Interviewer: What surface does this minibinder cover on its target, a RelE/ParE family toxin from a type II toxin-antitoxin system of Rhizobiaceae? Here are the sequences.

Target: MSAVLFHPRADGDQDEIYRWTVANWGEGKAAAYITGLHAHLERLAQLPGLWRPLSRRLTVLIETDEPIYVSRYRMHYVFFRRLHEGRLGVLRLIDVRRDMPRKLRRELIQMARDPLQ

Starting binder: EVPESFARFALKALRLMFRHSKEKGKISKKEILKVFEVLMKDFIRYYPRRGGKSKKDIKKLKKKLKKEYKKLKKKKNVDDIFEEIESFFKKFL

This is the structural model for those sequences.
């Protein structure tokens, strides 16, 4: 009954975030980053009015009523979609300093079509 | 509710720590206890921010967390410490 579900790619992103944070800031700060991330996501799931669509054009290309949304938690962008029963489906977690190429956009389109439920 | 939600966050962090420990082939008891301290502080801070909790409820939580920390300090085996922390947070689910 979780309000937030992770795509397998987003789970992998989370593993990478944890490893990087441990390497640079240690286990304690890595744990705090993860708990803070999940607190952010739970709060976001409760406030759908704050969800920002990534792009109107991307929404049209997906051919669905559910756009891809973006939110920022500290050093990472969270790309997500709406799931049934108001749940939040995390697609990717991307470092804010990282280039956002067309390949990433195409990937997000494909992932938005995958069932997360 | 707040205790259940945070327990899920803490278990996620613990699973990531455990996975990272296996990849490195080591993690010290000191590091695990430091992580538990961080989780304790966050749990206490997060708990009252959701409103409705009495000072008595918060004191009970602090007492429970301190008791768990003392229990963890007595353990020497890293796997036993991981298992105990996991079991502790699962009680809130």
């Amino acid at each position: 009954m979780s309000a937030v579900l992770f795509h397998p790619r987003a789970d992998g992103d989370q593993d990478e975030i944890y490893r990087w944070t441990v390497a640079n800031w240690g286990e304690g700060k890595a744990a705090a980053y993860i708990t803070g991330l999940h607190a952010h996501l739970e709060r976001l799931a409760q406030l759908p009015g704050l969800w920002r669509p990534l792009s109107r054009r991307l929404t049209v290309l997906i051919e669905t009523d559910e756009p891809i949304y973006v939110s920022r938690y500290r050093m990472h962008y969270v790309f997500f979609r709406r799931l049934h029963e108001g749940r939040l489906g995390v697609l990717r977690l991307i470092d804010v300093r990282r280039d956002m190429p067309r390949k990433l956009r195409r990937e997000l389109i494909q992932m938005a079509r995958d069932p997360l439920q | 509710e707040v205790p259940e939600s945070f327990a899920r966050f803490a278990l996620k962090a613990l699973r990531l720590m455990f996975r990272h420990s296996k990849e490195k082939g080591k993690i010290s008891k000191k590091e695990i206890l430091k992580v538990f301290e961080v989780l304790m502080k966050d749990f206490i801070r997060y708990y009252p921010r959701r409103g409705g909790k009495s000072k008595k409820d918060i004191k009970k939580l602090k007492k429970k967390l301190k008791k768990e920390y003392k229990k963890l300090k007595k353990k020497k085996n890293v796997d036993d410490i991981f298992e105990e922390i996991e079991s502790f947070f699962k009680k809130f689910l």

Designer: It covers a helical surface. Target Y18, A31, I34, T35 and A39 offer largely nonpolar contact, bordered by charged D15, R19, E27 and E42. The binder meets it mainly with its first two helices. All the structures and binding effects here come from computer models and their evaluation, not from measurement.

Interviewer: Each candidate is compared with the parent, the best design so far. Binder E31, in helix 2, lies near the like-charged target E27. What does E31D do?

Designer: It is predicted to be harmless, with no clear gain. D31 rests against target E27 and is still negative, which may be why little changes. The parent stays.

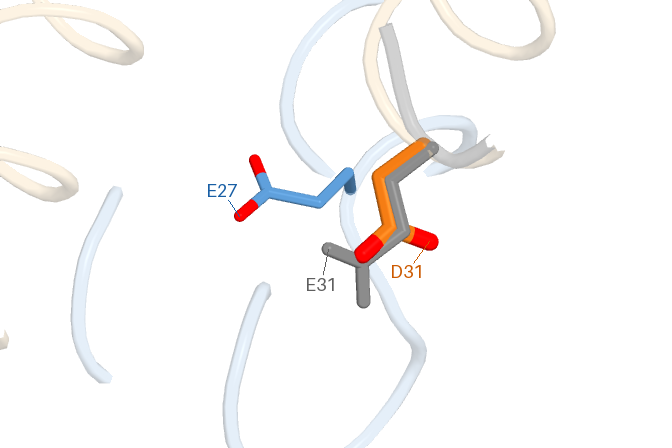
Binder E31D beside target E27, with the old side chain gray, the new one orange and target residues blue. The close-ups each come from a single predicted structure, whose polar contacts are dashed; a bond that most other predictions lack is treated as absent in the text.

Interviewer: Binder V38, also in helix 2, sits against target G28 and A32. How does V38A fare?

Designer: It underperforms in silico, and the model finds no reliable placement for it. Those target residues are tiny, so the binder probably needs valine's bulk to fill the space over them.

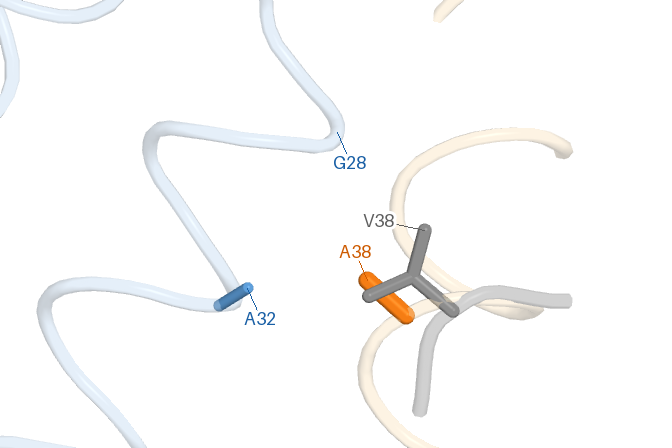
Binder V38A with target G28 and A32.

Interviewer: What about S5T/M17S/E31D? In helix 1, binder S5 has no consistent target contact and M17 grazes target Y18 and E27. Binder E31 is again beside target E27.

Designer: This candidate outperforms the parent in silico and replaces it. T5 touches target E42, S17 hydrogen-bonds to target Y18 and E27, and D31 leans on target E27. E31D was neutral alone, which points toward the other mutations, but their contributions cannot be separated.

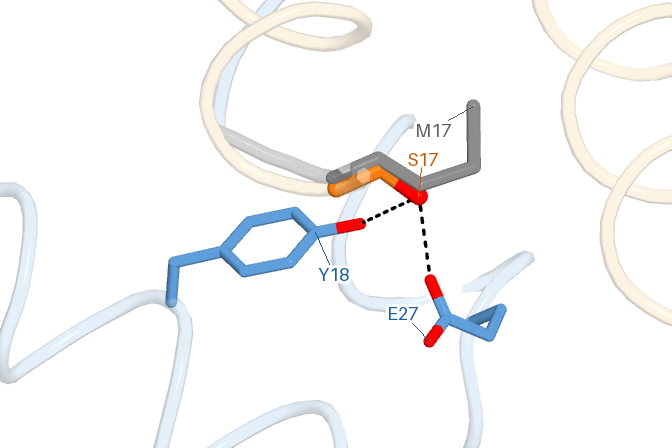
Binder M17S with target Y18 and E27.

Interviewer: Binder R19, in helix 1, forms a salt bridge with target D15. What happens with R19K?

Designer: The mutation is predicted to be helpful and is carried forward. K19 makes the same salt bridge, so the contacts don't explain the gain. Perhaps the slimmer lysine fits more easily.

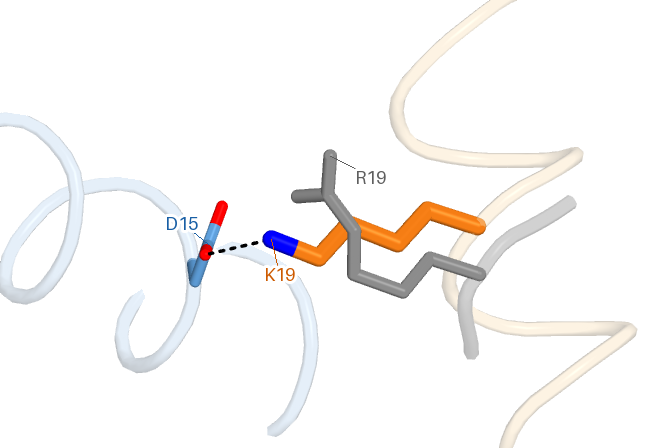
Binder R19K with target D15.

Interviewer: In helix 2, binder D42 hydrogen-bonds to target T35. And with D42N?

Designer: The candidate underperforms badly in silico. N42 keeps the hydrogen bond, while binder K19 gains contact with target D15 and binder L16 loses touch with target Q14. Since asparagine has nearly the same shape, aspartate's charge or its strength as a hydrogen-bond acceptor may be what matters.

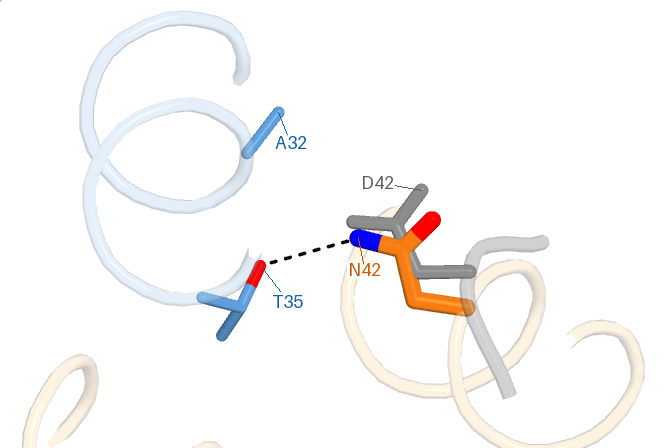
Binder D42N with target A32 and T35.

Interviewer: Binder R8, in helix 1, only brushes target S2. How does R8L compare?

Designer: It is predicted to be harmful. L8 makes no lasting target contact. Losing so faint a touch explains little, though a positive charge may be useful near target E42.

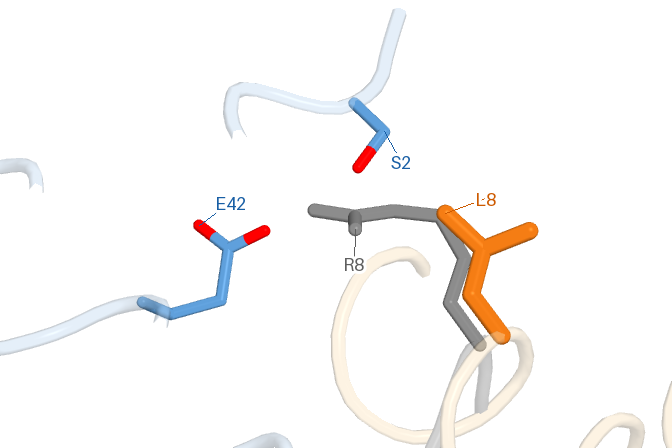
Binder R8L with target S2 and E42.

Interviewer: Take L16T/S17N/L39G. In the parent, L16 in helix 1 nestles among target Q14, D15, Y18 and I34, S17 hydrogen-bonds to target E27, and L39 in helix 2 skims target T35.

Designer: That combination falls far below the parent in silico, with no dependable binding arrangement. Removing two leucines could cost nonpolar contact, and glycine tends to destabilize helices, but no single mutation can be blamed.

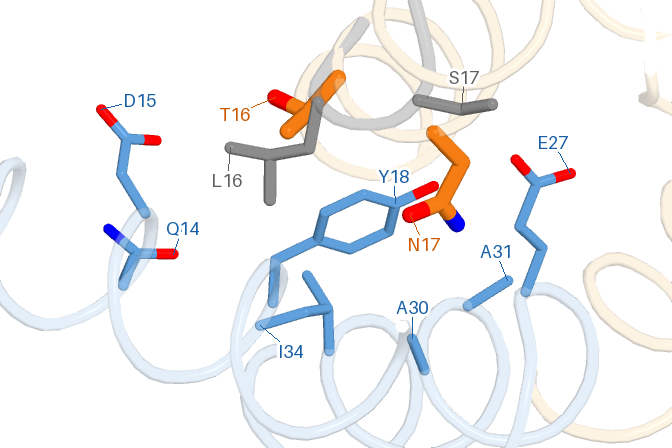
Binder S17N and L16T with target Q14, D15, Y18, E27, A30, A31 and I34.

Interviewer: What if only binder S17, with its hydrogen bond to target E27, changes, as S17Y?

Designer: The predicted harm is large, and the model cannot settle on a complex. Both small serine and flexible methionine have been accommodated here, so a broad, rigid ring probably crowds target Y18 and E27.

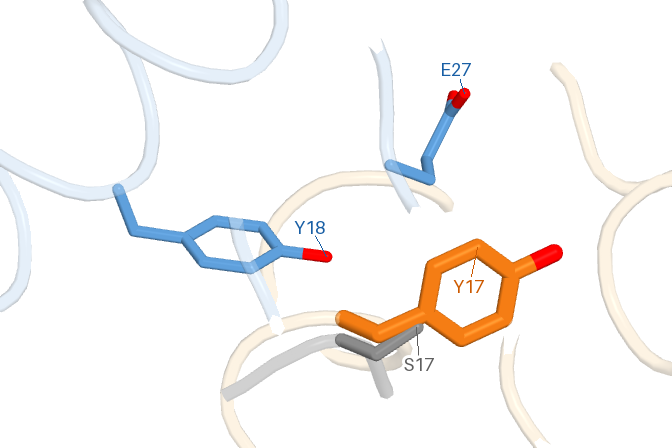
Binder S17Y with target Y18 and E27.

Interviewer: Consider F6Y/L16A/Y46H. Binder F6, in helix 1, touches target T35, L16 lies against target Q14, D15, Y18 and I34, and Y46, in helix 2, covers target A39.

Designer: Together they are predicted to be very harmful, leaving the binder's position uncertain. Alanine would leave a gap where leucine sat, but both aromatic positions also become more polar, so the cause remains open.

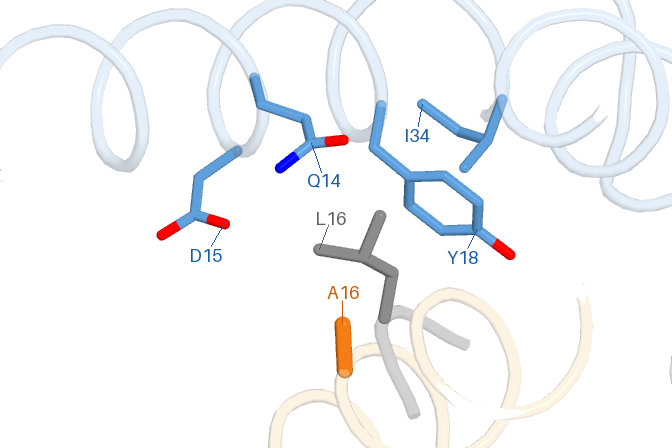
Binder L16A, overlaid on the parent's pose, with target Q14, D15, Y18 and I34.

Interviewer: Binder K19 pairs with target D15. What comes of K19E?

Designer: It underperforms by a wide margin in silico, and no trustworthy complex emerges. Arginine and lysine both form the salt bridge, whereas glutamate would face target D15 with a like charge. This position seems to need a cation.

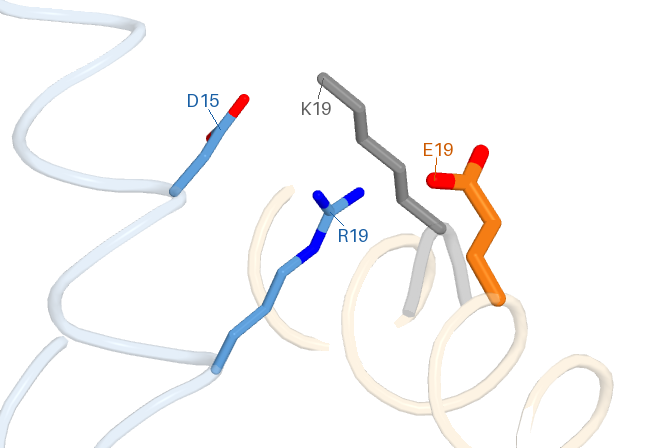
Binder K19E with target D15 and R19.

Interviewer: Binder F9, in helix 1, spreads across target T35, H38, A39 and E42. How about F9L?

Designer: That is predicted to be strongly harmful, with no well-defined docking. Leucine is still hydrophobic, so the patch likely calls for the size and flat face of the aromatic ring.

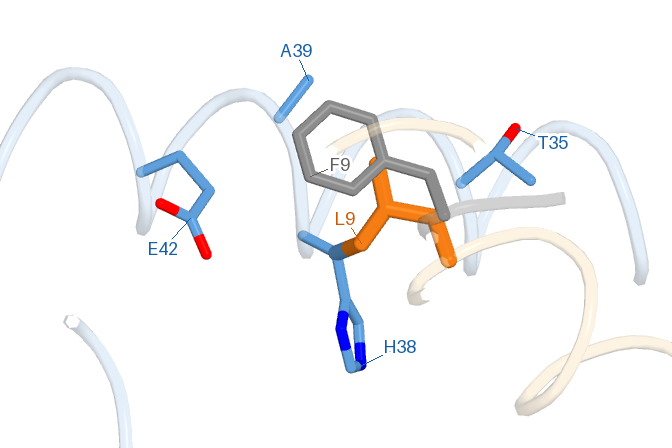
Binder F9L with target T35, H38, A39 and E42.

Interviewer: Binder L39 makes just glancing contact with target T35. What does L39S do?

Designer: In silico it severely underperforms the parent, and its placement is unreliable. The target contact is too slight to explain that. Leucine may instead support the binder's own core and hold its helices in position.

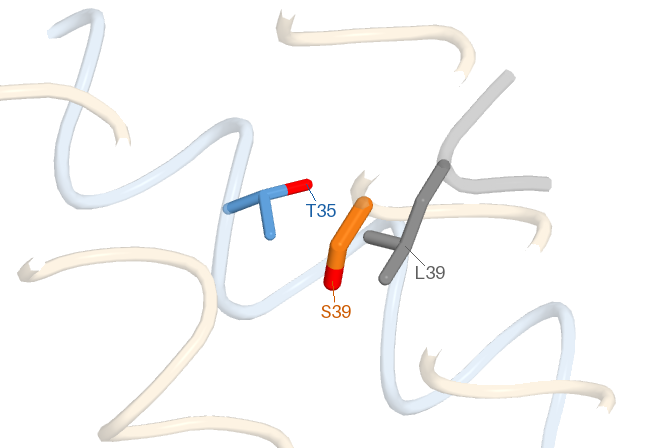
Binder L39S with target T35.

Interviewer: Binder E83, in helix 4, has no regular contact with the target. What is the prediction for E83D?

Designer: Harmless, and about level with the parent, which stays. D83 also makes no consistent contact, and keeping the charge at a distant position plausibly disturbs little.

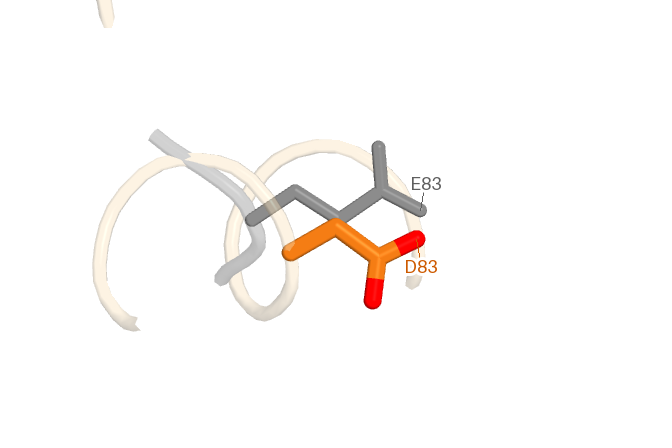
Binder E83D, with no target residue close enough to draw.

Interviewer: In helix 2, binder K34 lightly touches target G28. And K34R?

Designer: This one underperforms in silico. R34 touches target G28 just as lightly, and binder L16 loses its contact with target Q14. The larger group might shift the binder a little, but the local contacts offer no clear reason.

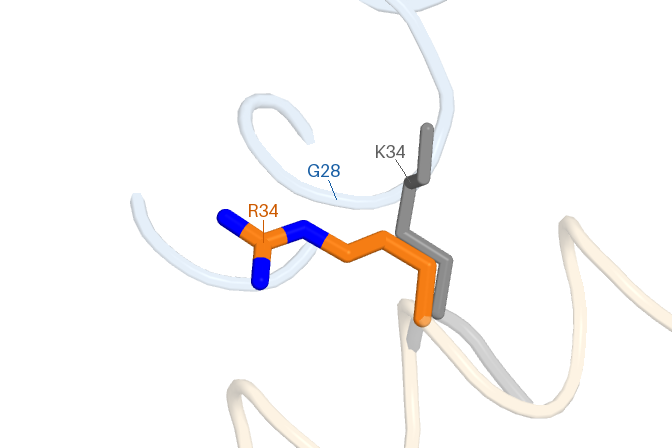
Binder K34R with target G28.

Interviewer: Back at binder D42 and its hydrogen bond to target T35, what does D42T bring?

Designer: A large predicted setback. T42 merely grazes target T35. Binder F6 loses contact with that threonine, binder L16 loses target Q14, and binder K19 comes near the like-charged target R19. Both neutral replacements for aspartate fare badly, which suggests that its carboxylate helps seat the binder.

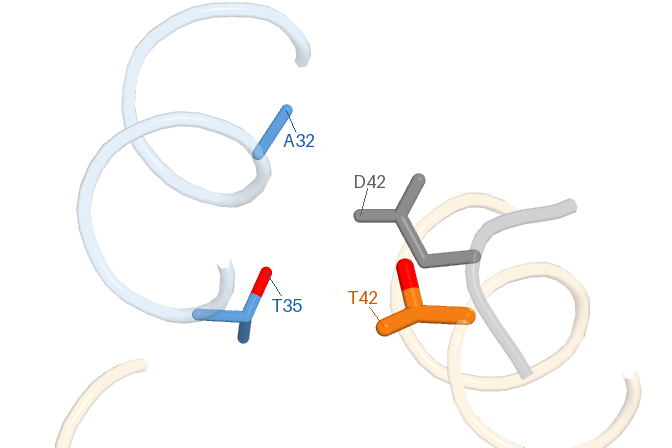
Binder D42T with target A32 and T35.

Interviewer: How does F9Q/A10G/E23R fare? All are in helix 1, where F9 covers target T35, H38, A39 and E42, A10 brushes target T35, and E23 forms a salt bridge with target R19.

Designer: It is predicted to be very harmful, and yields no credible docking. The ring is gone, glycine may loosen the helix, and arginine would repel target R19. Any of these could contribute.

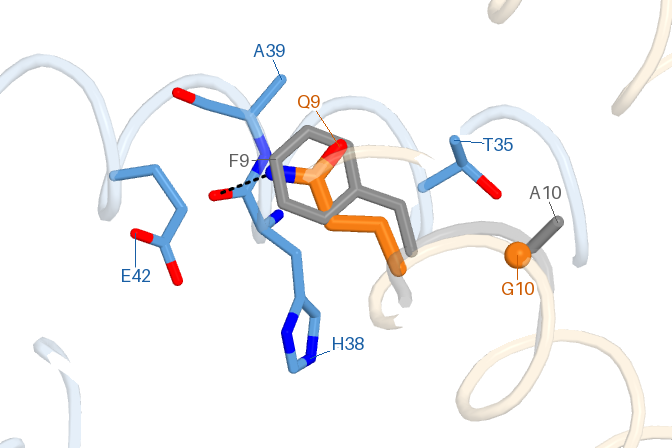
Binder F9Q and A10G with target T35, H38, A39 and E42.

Interviewer: And F9E/E23Q/K34L? Binder F9 lies on that same patch, E23 pairs with target R19, and K34 skims target G28.

Designer: The candidate greatly underperforms in silico, without a settled position on the target. Glutamate would replace the ring with a negative charge near target E42, and glutamine cannot make the salt bridge. These are likely costs, but neither is isolated here.

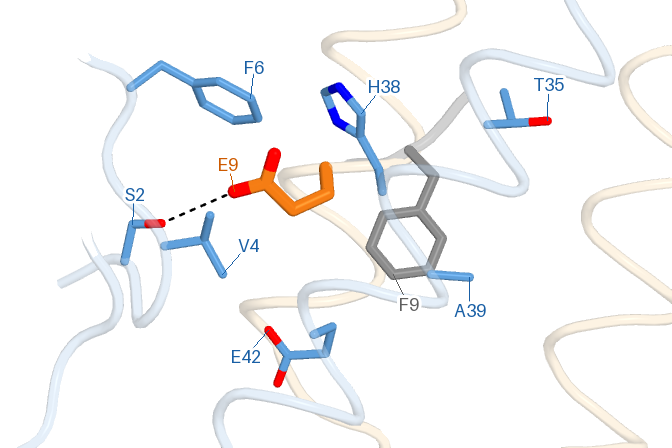
Binder F9E with target S2, V4, F6, T35, H38, A39 and E42.

Interviewer: What of F9S/H20L/V35H? Besides F9 on its patch around target H38, this changes binder H20 in helix 1, against target Y18, R19 and V22, and binder V35 in helix 2, against target E27 and A31.

Designer: Heavy harm is predicted, and the modelled arrangement is unreliable. Every candidate lacking F9 fares very poorly, so losing the ring may be enough. This says little about H20L or V35H individually.

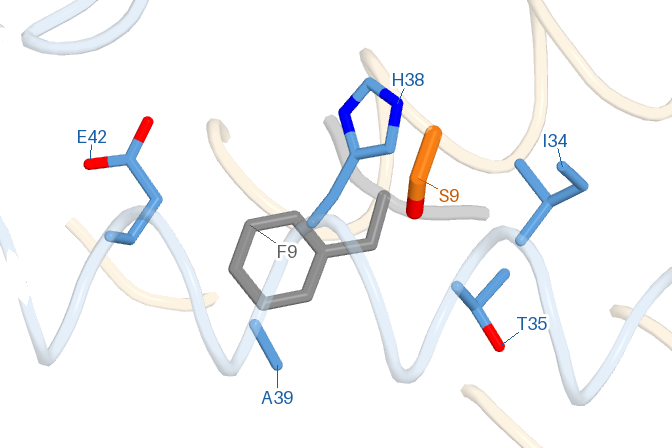
Binder F9S with target I34, T35, H38, A39 and E42.

Interviewer: Binder F82, in helix 4, makes no sustained target contact. What does F82Y do?

Designer: It outperforms the parent in silico and is kept. Y82 makes no sustained contact either, and binder S17 loses its hydrogen bond to target E27, so the contacts don't account for the gain. An effect on the binder's own fold is possible.

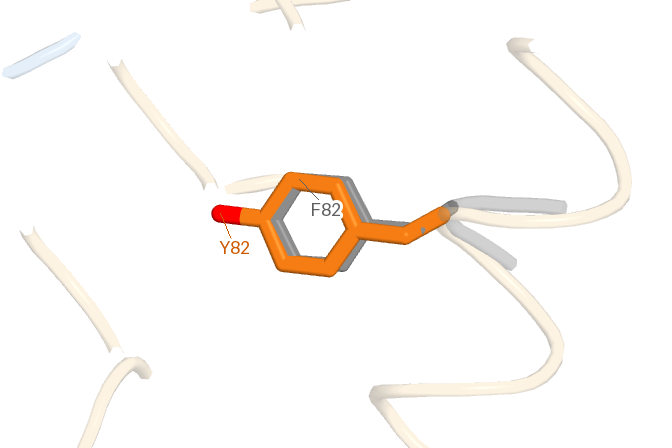
Binder F82Y, with no target residue near enough to be shown.

Interviewer: Which design comes out best overall?

Designer: The one carrying S5T/M17S/R19K/E31D/F82Y. It far outperforms the starting binder in silico, and the model is confident of its interface.

Final binder: EVPETFARFALKALRLSFKHSKEKGKISKKDILKVFEVLMKDFIRYYPRRGGKSKKDIKKLKKKLKKEYKKLKKKKNVDDIYEEIESFFKKFL

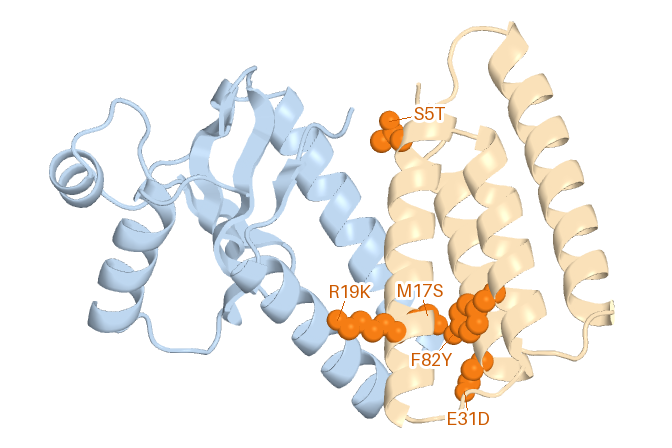
The whole final complex, with the target pale blue, the binder pale orange and side chains that differ from the start as orange spheres.

Interviewer: So what does this target want from a binder?

Designer: The predictions favor a nonpolar center with well-matched charges around it. On the binder, that means phenylalanine at 9 over target T35, H38, A39 and E42, valine at 38 over target G28 and A32, and leucine at 39, probably as internal support. Binder L16, H20, V35 and Y46 also line the interface, though they are only changed in combinations.

Among the binder's polar positions, the predictions favor aspartate at 42 facing target T35 and a positive charge at 19 facing target D15, with lysine ahead of arginine. They also favor keeping K34 and R8, the latter forming a salt bridge with target E42 in the final model. Binder E23 pairs with target R19, though its value is not isolated. Serine suits binder position 17 even without a lasting hydrogen bond, and tyrosine is preferred at 82 for unclear reasons.

The changes they disfavor are shrinking the binder's hydrophobic side chains at 9, 38 and 39, putting a bulky ring at 17, reversing the charge at 19 and neutralizing 42. Even swaps as mild as F9L and D42N carry a large predicted cost on this surface.